# Designing a minibinder for ribosomal protein uL6

The target is large ribosomal subunit protein uL6 from Phenylobacterium zucineum.

Target sequence: MSRIGKKAVAVPSGVTVTIDGQTVTVKGPKGQLAWTVAEEIEVRQEGAEILLSKRDESTRAQAMWGLSRTLVNNMVVGVTQGYEQTLELVGVGYRAAMKGQALSMQLGFSHDVDVAPPAGITFATPKQTEIKISGIDKQLVGETAARIRRLRPPEPYKGKGVRYAGENVRRKEGKKK

Starting binder sequence: PSIDFENDPLPGDQEREQAFLEEGMLRVLEEIGRPLSDAEHQRYTDILMEEYMDYLDELRRQQ

In silico complex, binder last:
Amino acid sequence: MSRIGKKAVAVPSGVTVTIDGQTVTVKGPKGQLAWTVAEEIEVRQEGAEILLSKRDESTRAQAMWGLSRTLVNNMVVGVTQGYEQTLELVGVGYRAAMKGQALSMQLGFSHDVDVAPPAGITFATPKQTEIKISGIDKQLVGETAARIRRLRPPEPYKGKGVRYAGENVRRKEGKKK
Amino acid sequence: PSIDFENDPLPGDQEREQAFLEEGMLRVLEEIGRPLSDAEHQRYTDILMEEYMDYLDELRRQQ
């Protein structure tokens, strides 16, 4: 089997890696994640690295090789540092606050929007206009943030709504007719 | 509108996510027509993960 073009993921101290067949489990200070790597990719641990090699030279193996390295690395970062996404509320009367561990939002609907956090996610509201979404699973953090943003996405005229922190919201000129 | 993560009709599914990301990366490789750098793989993987979130939301609307 050719080793040309193998990729590595660094395993920092405090992270334990277990590879069982194609399933990579990483355990760190913040928790544990697992991912099953596509069979076109050989995965093994050598010292403080996880090594990923293509089993063949197909385009599919090439695609899965880059994807698998990224996804395994995301797990290592997740269980050590964690992931966080910040949302901003823009507009008069738009507010967010904690209700226990749940998020309660005033977004201009006839009622407050209360959202319990999914397993593995923590909400915080450092300001009434700011929501922090944290967890070890990068995809779950991103999905949670996206679903909350979609409750009231930024509108194109005044930018009123829920946006990602630093999001460039393209605005249109107001129409007067 | 509401979000109910406990009763999500599309719970996490590694096989669905993997298939979506794989098909997307294959499309990217075919369009670019050359090997990708490590930085490019990471960038396109992040883009595809964002597209997967949009895809799930579309599927939920069809439920």

Every structure and binding effect here comes from computation, and none has been measured.

## Variant 1

Q: Do the binder edits H41->Y and M53->F, both in helix 2, disrupt association with the target?

A: No, they are predicted to promote it, and this variant becomes the incumbent, the design that receives the next edits. Y41 keeps histidine's contact with target G66, adds W65 and hydrogen-bonds to target Q62. F53 covers target G142 and E143, as methionine does, and also reaches Q139 and A146. Broad rings plausibly suit the shallow surfaces around these glycines, though neither edit can be credited separately.

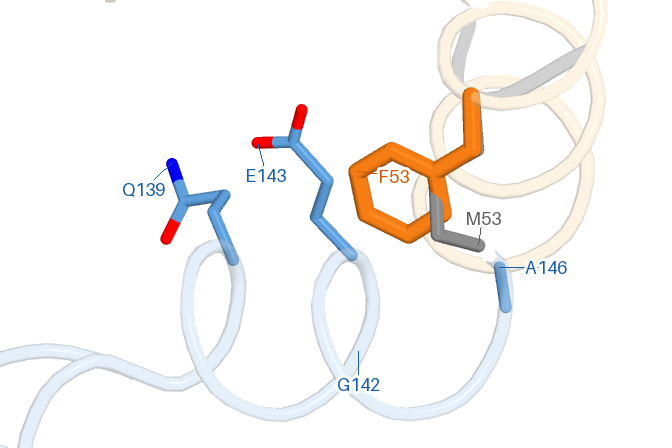
M53->F, with the old side chain in gray, the new one in orange, and target Q139, G142, E143 and A146 in blue. Each close-up shows one of several predicted models, with close polar atoms joined by dashes; the text follows the consensus of the predictions, so the two can differ.

## Variant 2

Q: If the incumbent acquires E17->T in helix 1, which way would binding move?

A: Upward, the prediction says, so the edit is kept. Both side chains lie against target W35 and hydrogen-bond to Q139, so their own contacts do not explain the gain. It may come from the neighbors: binder Q18 gains a hydrogen bond to target W35, and binder L21 meets target L71.

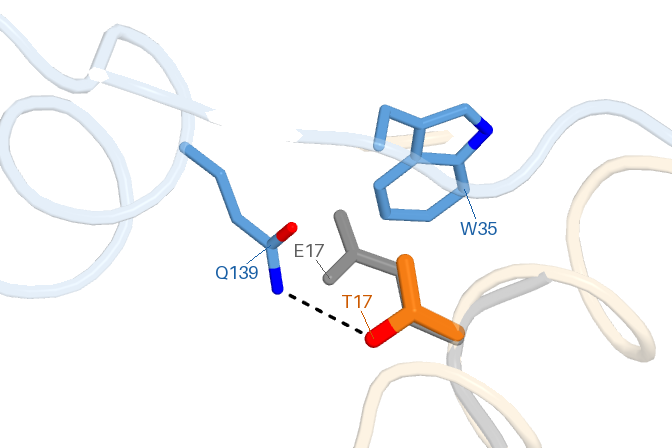
E17->T beside target W35 and Q139.

## Variant 3

Q: Is binding worse or better with Y52->S in helix 2?

A: Slightly worse, as modelled, and the incumbent stays. Tyrosine only grazes target Q139, whereas serine hydrogen-bonds to it. However, binder T17 loses its own bond to Q139 and its contact with target W35, so the new bond may merely replace an old one.

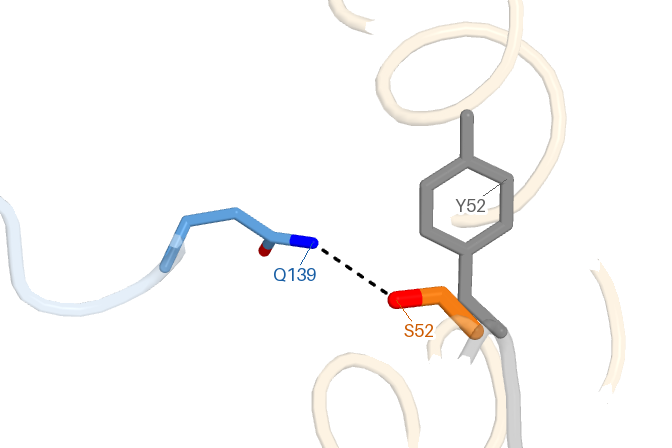
Y52->S beside target Q139.

## Variant 4

Q: What is the verdict on Y52->W?

A: Neutral for predicted binding, so Y52 remains. Tryptophan brushes target Q139 as lightly as tyrosine does, which suggests that a larger ring finds little extra surface to cover here.

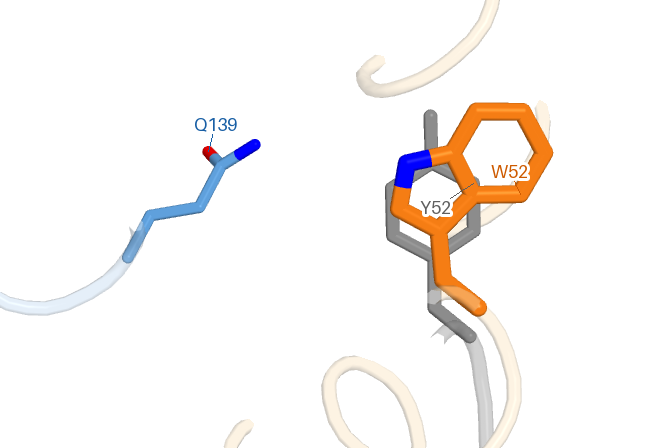
Y52->W beside target Q139.

## Variant 5

Q: Does F53->Y disrupt association with the target?

A: No, computed association is unaffected, and F53 stays. Both rings cover target Q139, G142, E143 and A146. The added hydroxyl bonds to the backbone of Q139, but binder T17 loses its bond to that residue, perhaps cancelling the benefit.

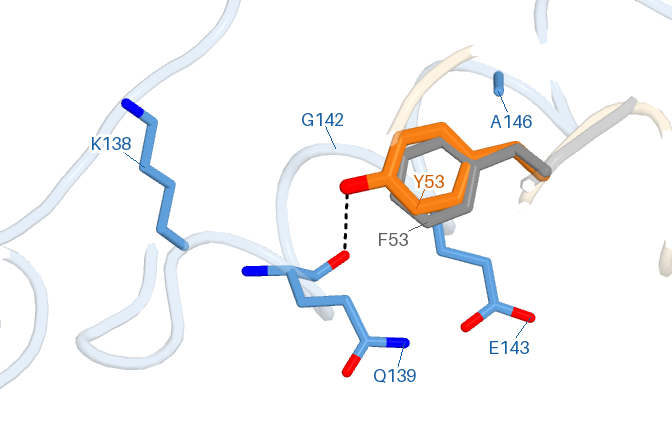
F53->Y among target K138, Q139, G142, E143 and A146.

## Variant 6

Q: Suppose the incumbent acquires both T17->F and F53->Y. Where would binding go?

A: Downward, by prediction, and the pair is dropped. F17 rests on target W35 and Q139 but cannot make threonine's hydrogen bond. Y53 again bonds to the backbone of Q139, while binder D38 loses its salt bridge with target K7. Since F53->Y alone is neutral, suspicion falls on the bulky phenylalanine at 17, alone or in combination.

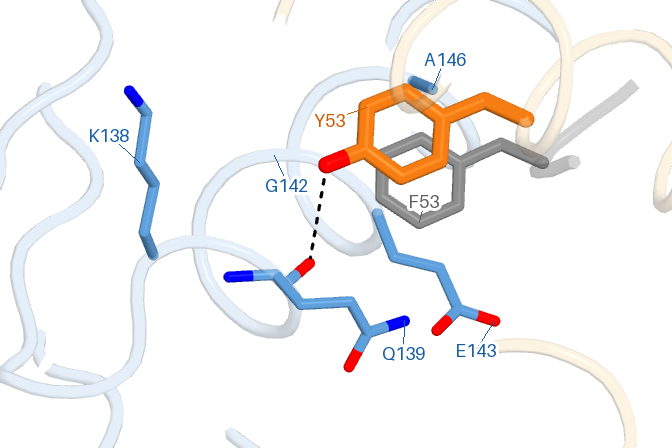
F53->Y, one edit of the pair, with target K138, Q139, G142, E143 and A146.

## Variant 7

Q: Is binding worse or better with D8->V in the binder's N-terminal loop?

A: Worse in the model, so D8 stays. Aspartate forms a salt bridge with target R147, despite lying near the negative E143. Valine touches target L140 and E143 but gives up that bridge, and binder I3 loses contact with target V115 and R147. The charge pair probably helps hold the loop in place.

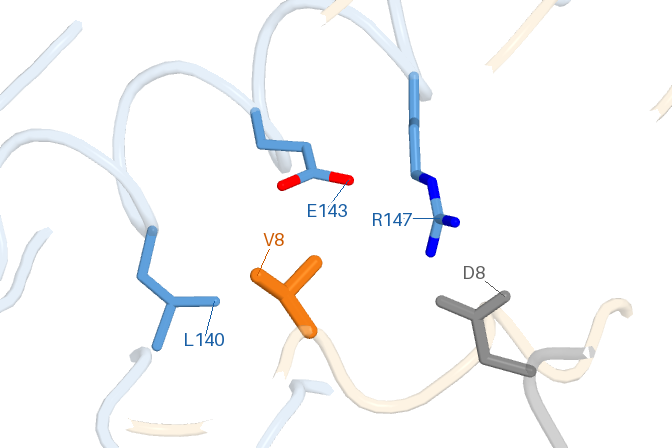
D8->V near target L140, E143 and R147, with the old binder overlaid on the new pose.

## Variant 8

Q: What is the verdict on P11->Y, in the same loop?

A: It is predicted to be beneficial, giving a new incumbent. Proline makes no lasting contact with the target. Tyrosine settles against target P118, L140, E143 and T144 and hydrogen-bonds to T144, while the backbone of binder G12 bonds to E143. Filling this partly nonpolar patch apparently outweighs binder T17's lost packing on target W35 and lost bond to Q139.

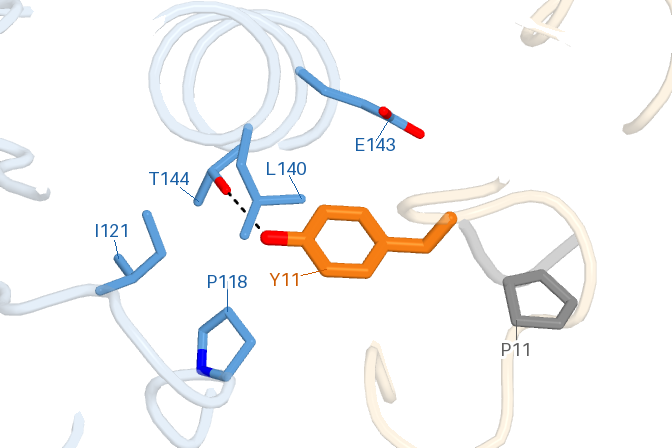
P11->Y near target P118, I121, L140, E143 and T144, with the old binder overlaid on the new pose.

## Variant 9

Q: Does E50->G in helix 2 disrupt association?

A: No, association is expected to be unaffected, and the incumbent stands. Glutamate lies against target Y164 and hydrogen-bonds to it, while glycine does neither. That contact therefore seems to contribute little.

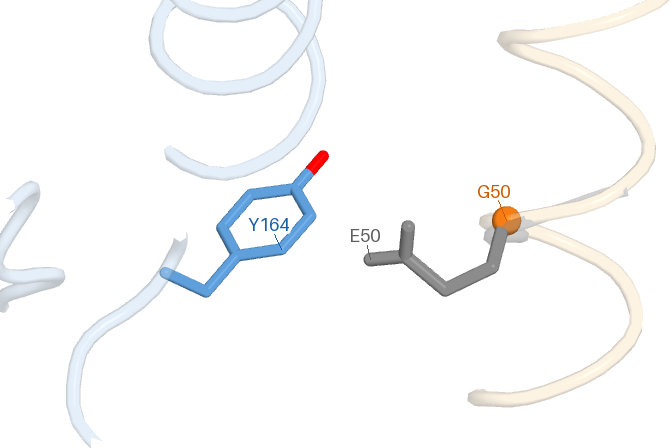
E50->G beside target Y164.

## Variant 10

Q: Were the incumbent to acquire I3->L in its N-terminal loop, which way would binding move?

A: Probably nowhere: the prediction stays flat, and I3 remains. Leucine meets the same target residues as isoleucine, namely V115, R147, I148 and L151. This largely hydrophobic site appears to accept either branching pattern.

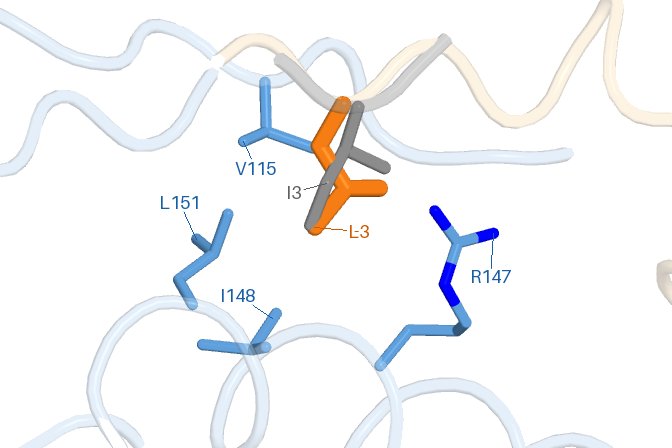
I3->L among target V115, R147, I148 and L151.

## Variant 11

Q: Is binding worse or better with P1->G, at the N-terminus, plus F53->Y?

A: Neither. Computed binding is unchanged, and the pair is not kept. G1 retains proline's backbone hydrogen bond to target H111 but loses contact with F109. Y53 covers the same residues as phenylalanine and bonds to the backbone of target E143. Again, the extra hydroxyl brings no evident gain.

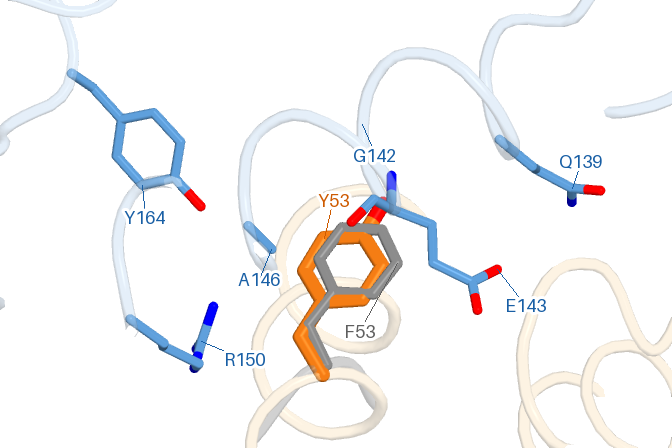
F53->Y with target Q139, G142, E143, A146, R150 and Y164.

## Variant 12

Q: What is the verdict on P1->M together with P35->Q, which lies between the binder's helices?

A: Neutral, as modelled, so both prolines stay. M1 trades proline's contacts for packing on target H111 and a backbone-to-backbone bond with D114, while binder I3 loses target I148. The terminus seems to find a comparable alternative seat. Binder P35 only skims target Q62, and glutamine there finds no consistent partner.

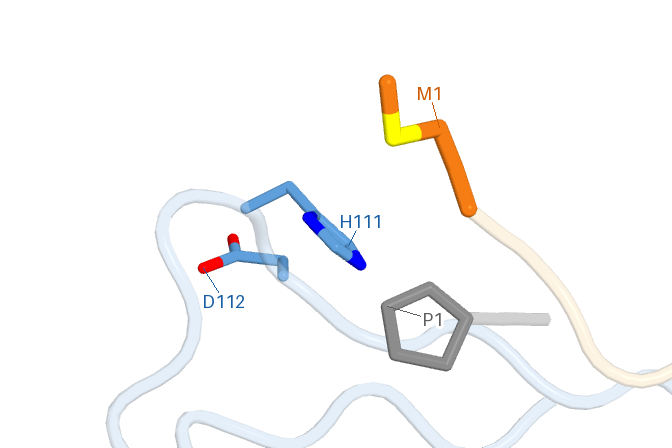
P1->M near target H111 and D112, with the old binder overlaid on the new pose.

## Variant 13

Q: Does combining I3->Y with Q18->M, in helix 1, disrupt association?

A: Yes, disruption is predicted, and the incumbent stays. Y3 hydrogen-bonds to target R147 and the backbone of D114, but gives up isoleucine's contacts with V115, I148 and L151. M18 keeps target W35 and adds A38 and L71, but loses glutamine's bond to the backbone of T36. Either loss could matter, and this variant cannot separate them.

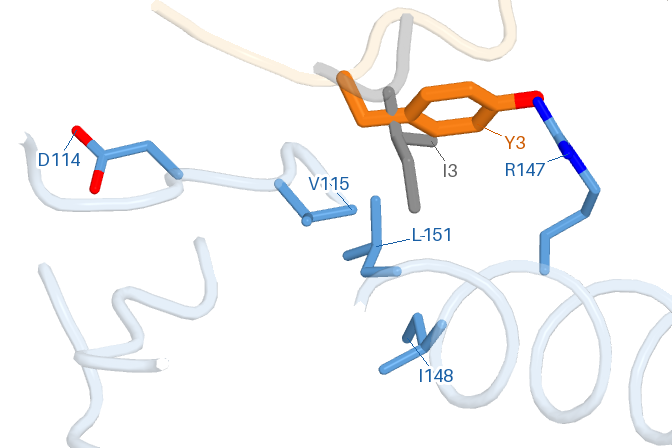
I3->Y, one edit of the pair, with target D114, V115, R147, I148 and L151.

## Variant 14

Q: If the incumbent acquires T17->K in helix 1 and T45->Y in helix 2, where would binding go?

A: It is expected to stay level, so neither edit is kept. T17 now only brushes target Q139, whereas lysine lies against it and forms a salt bridge with E143. T45 touches just target T70, while tyrosine adds L67, L71, K138 and a hydrogen bond to Q139. Binder Q14 and Q18 lose their packing on target W35, possibly offsetting these gains.

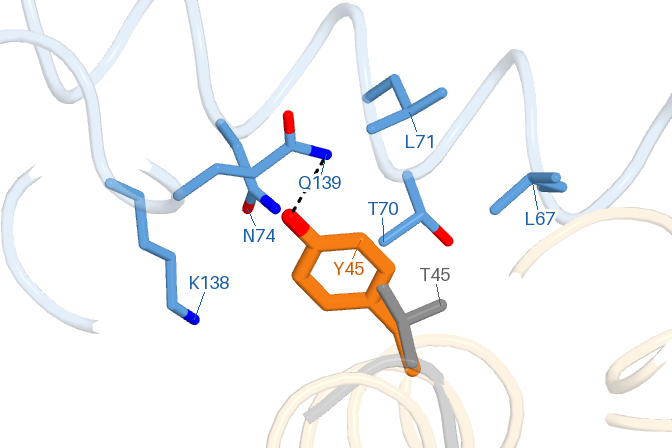
T45->Y among target L67, T70, L71, N74, K138 and Q139.

## Variant 15

Q: Is binding worse or better with I3->Y alone?

A: Neither, by prediction, and I3 remains. Tyrosine again bonds to target D114 and R147 and loses I148 and L151, though here it keeps V115. The decline in variant 13 thus probably reflects Q18->M, alone or combined with Y3.

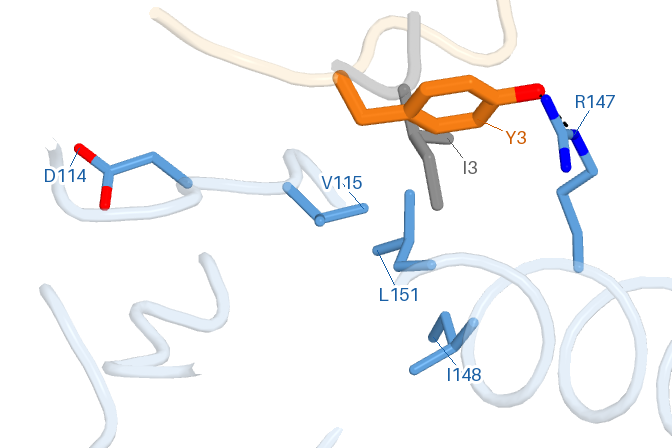
I3->Y with target D114, V115, R147, I148 and L151.

## Variant 16

Q: What is the verdict on T45->Y with E50->I?

A: The computed effect is neutral, and the incumbent stands. Y45 extends from target T70 to L71 and K138, while I50 loses glutamate's hydrogen bond and scarcely reaches target Y164. As in variant 14, a larger residue at 45 comes with more local contact but no overall gain.

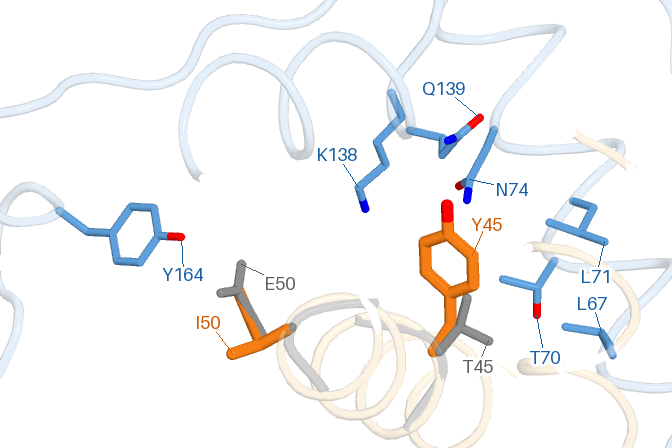
T45->Y and E50->I with target L67, T70, L71, N74, K138, Q139 and Y164.

## What the target wants from a binder

The best design is variant 8, which carries P11->Y, E17->T, H41->Y and M53->F. It is predicted to bind far better than the starting design, and its interface is modelled with confidence.

Final sequence: PSIDFENDPLYGDQERTQAFLEEGMLRVLEEIGRPLSDAEYQRYTDILMEEYFDYLDELRRQQ

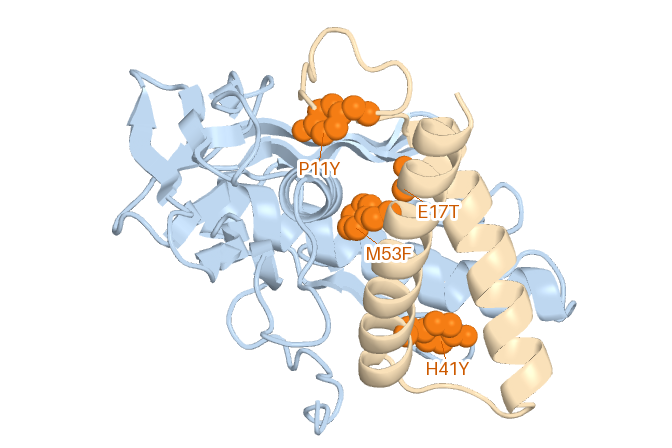
The final complex, with the target in pale blue, the binder in pale orange and the side chains that differ from the start as orange spheres.

The predictions favor a well-anchored N-terminal loop. Binder Y11 fills the patch around target P118, L140 and T144, and an acidic residue at binder position 8 pairs with target R147. Hydrophobic binder residues I3 and F5 cover target V115 and its surroundings, with leucine or tyrosine tolerated at 3.

On the binder's helices, they favor threonine over glutamate at 17, and a hydrogen-bonding glutamine at 18, beside target W35 and T36. Aromatic rings at 41 and 53, introduced together, lie over target G66 and G142. Binder L21, M25, L26 and L29 pack along the target helix from T59 to L71, and binder E22, E23, D38, D46 and D57 form salt bridges, although no edit tests these positions.

The predictions argue against replacing D8 with valine and, mildly, against serine at 52. Phenylalanine at 17 and methionine at 18 also look unfavorable, though each appears only in a pair. The edits tried at 1, 35, 45 and 50 leave predicted binding about level. A new contact often arrives with a loss elsewhere, so each edit is best judged across the whole interface.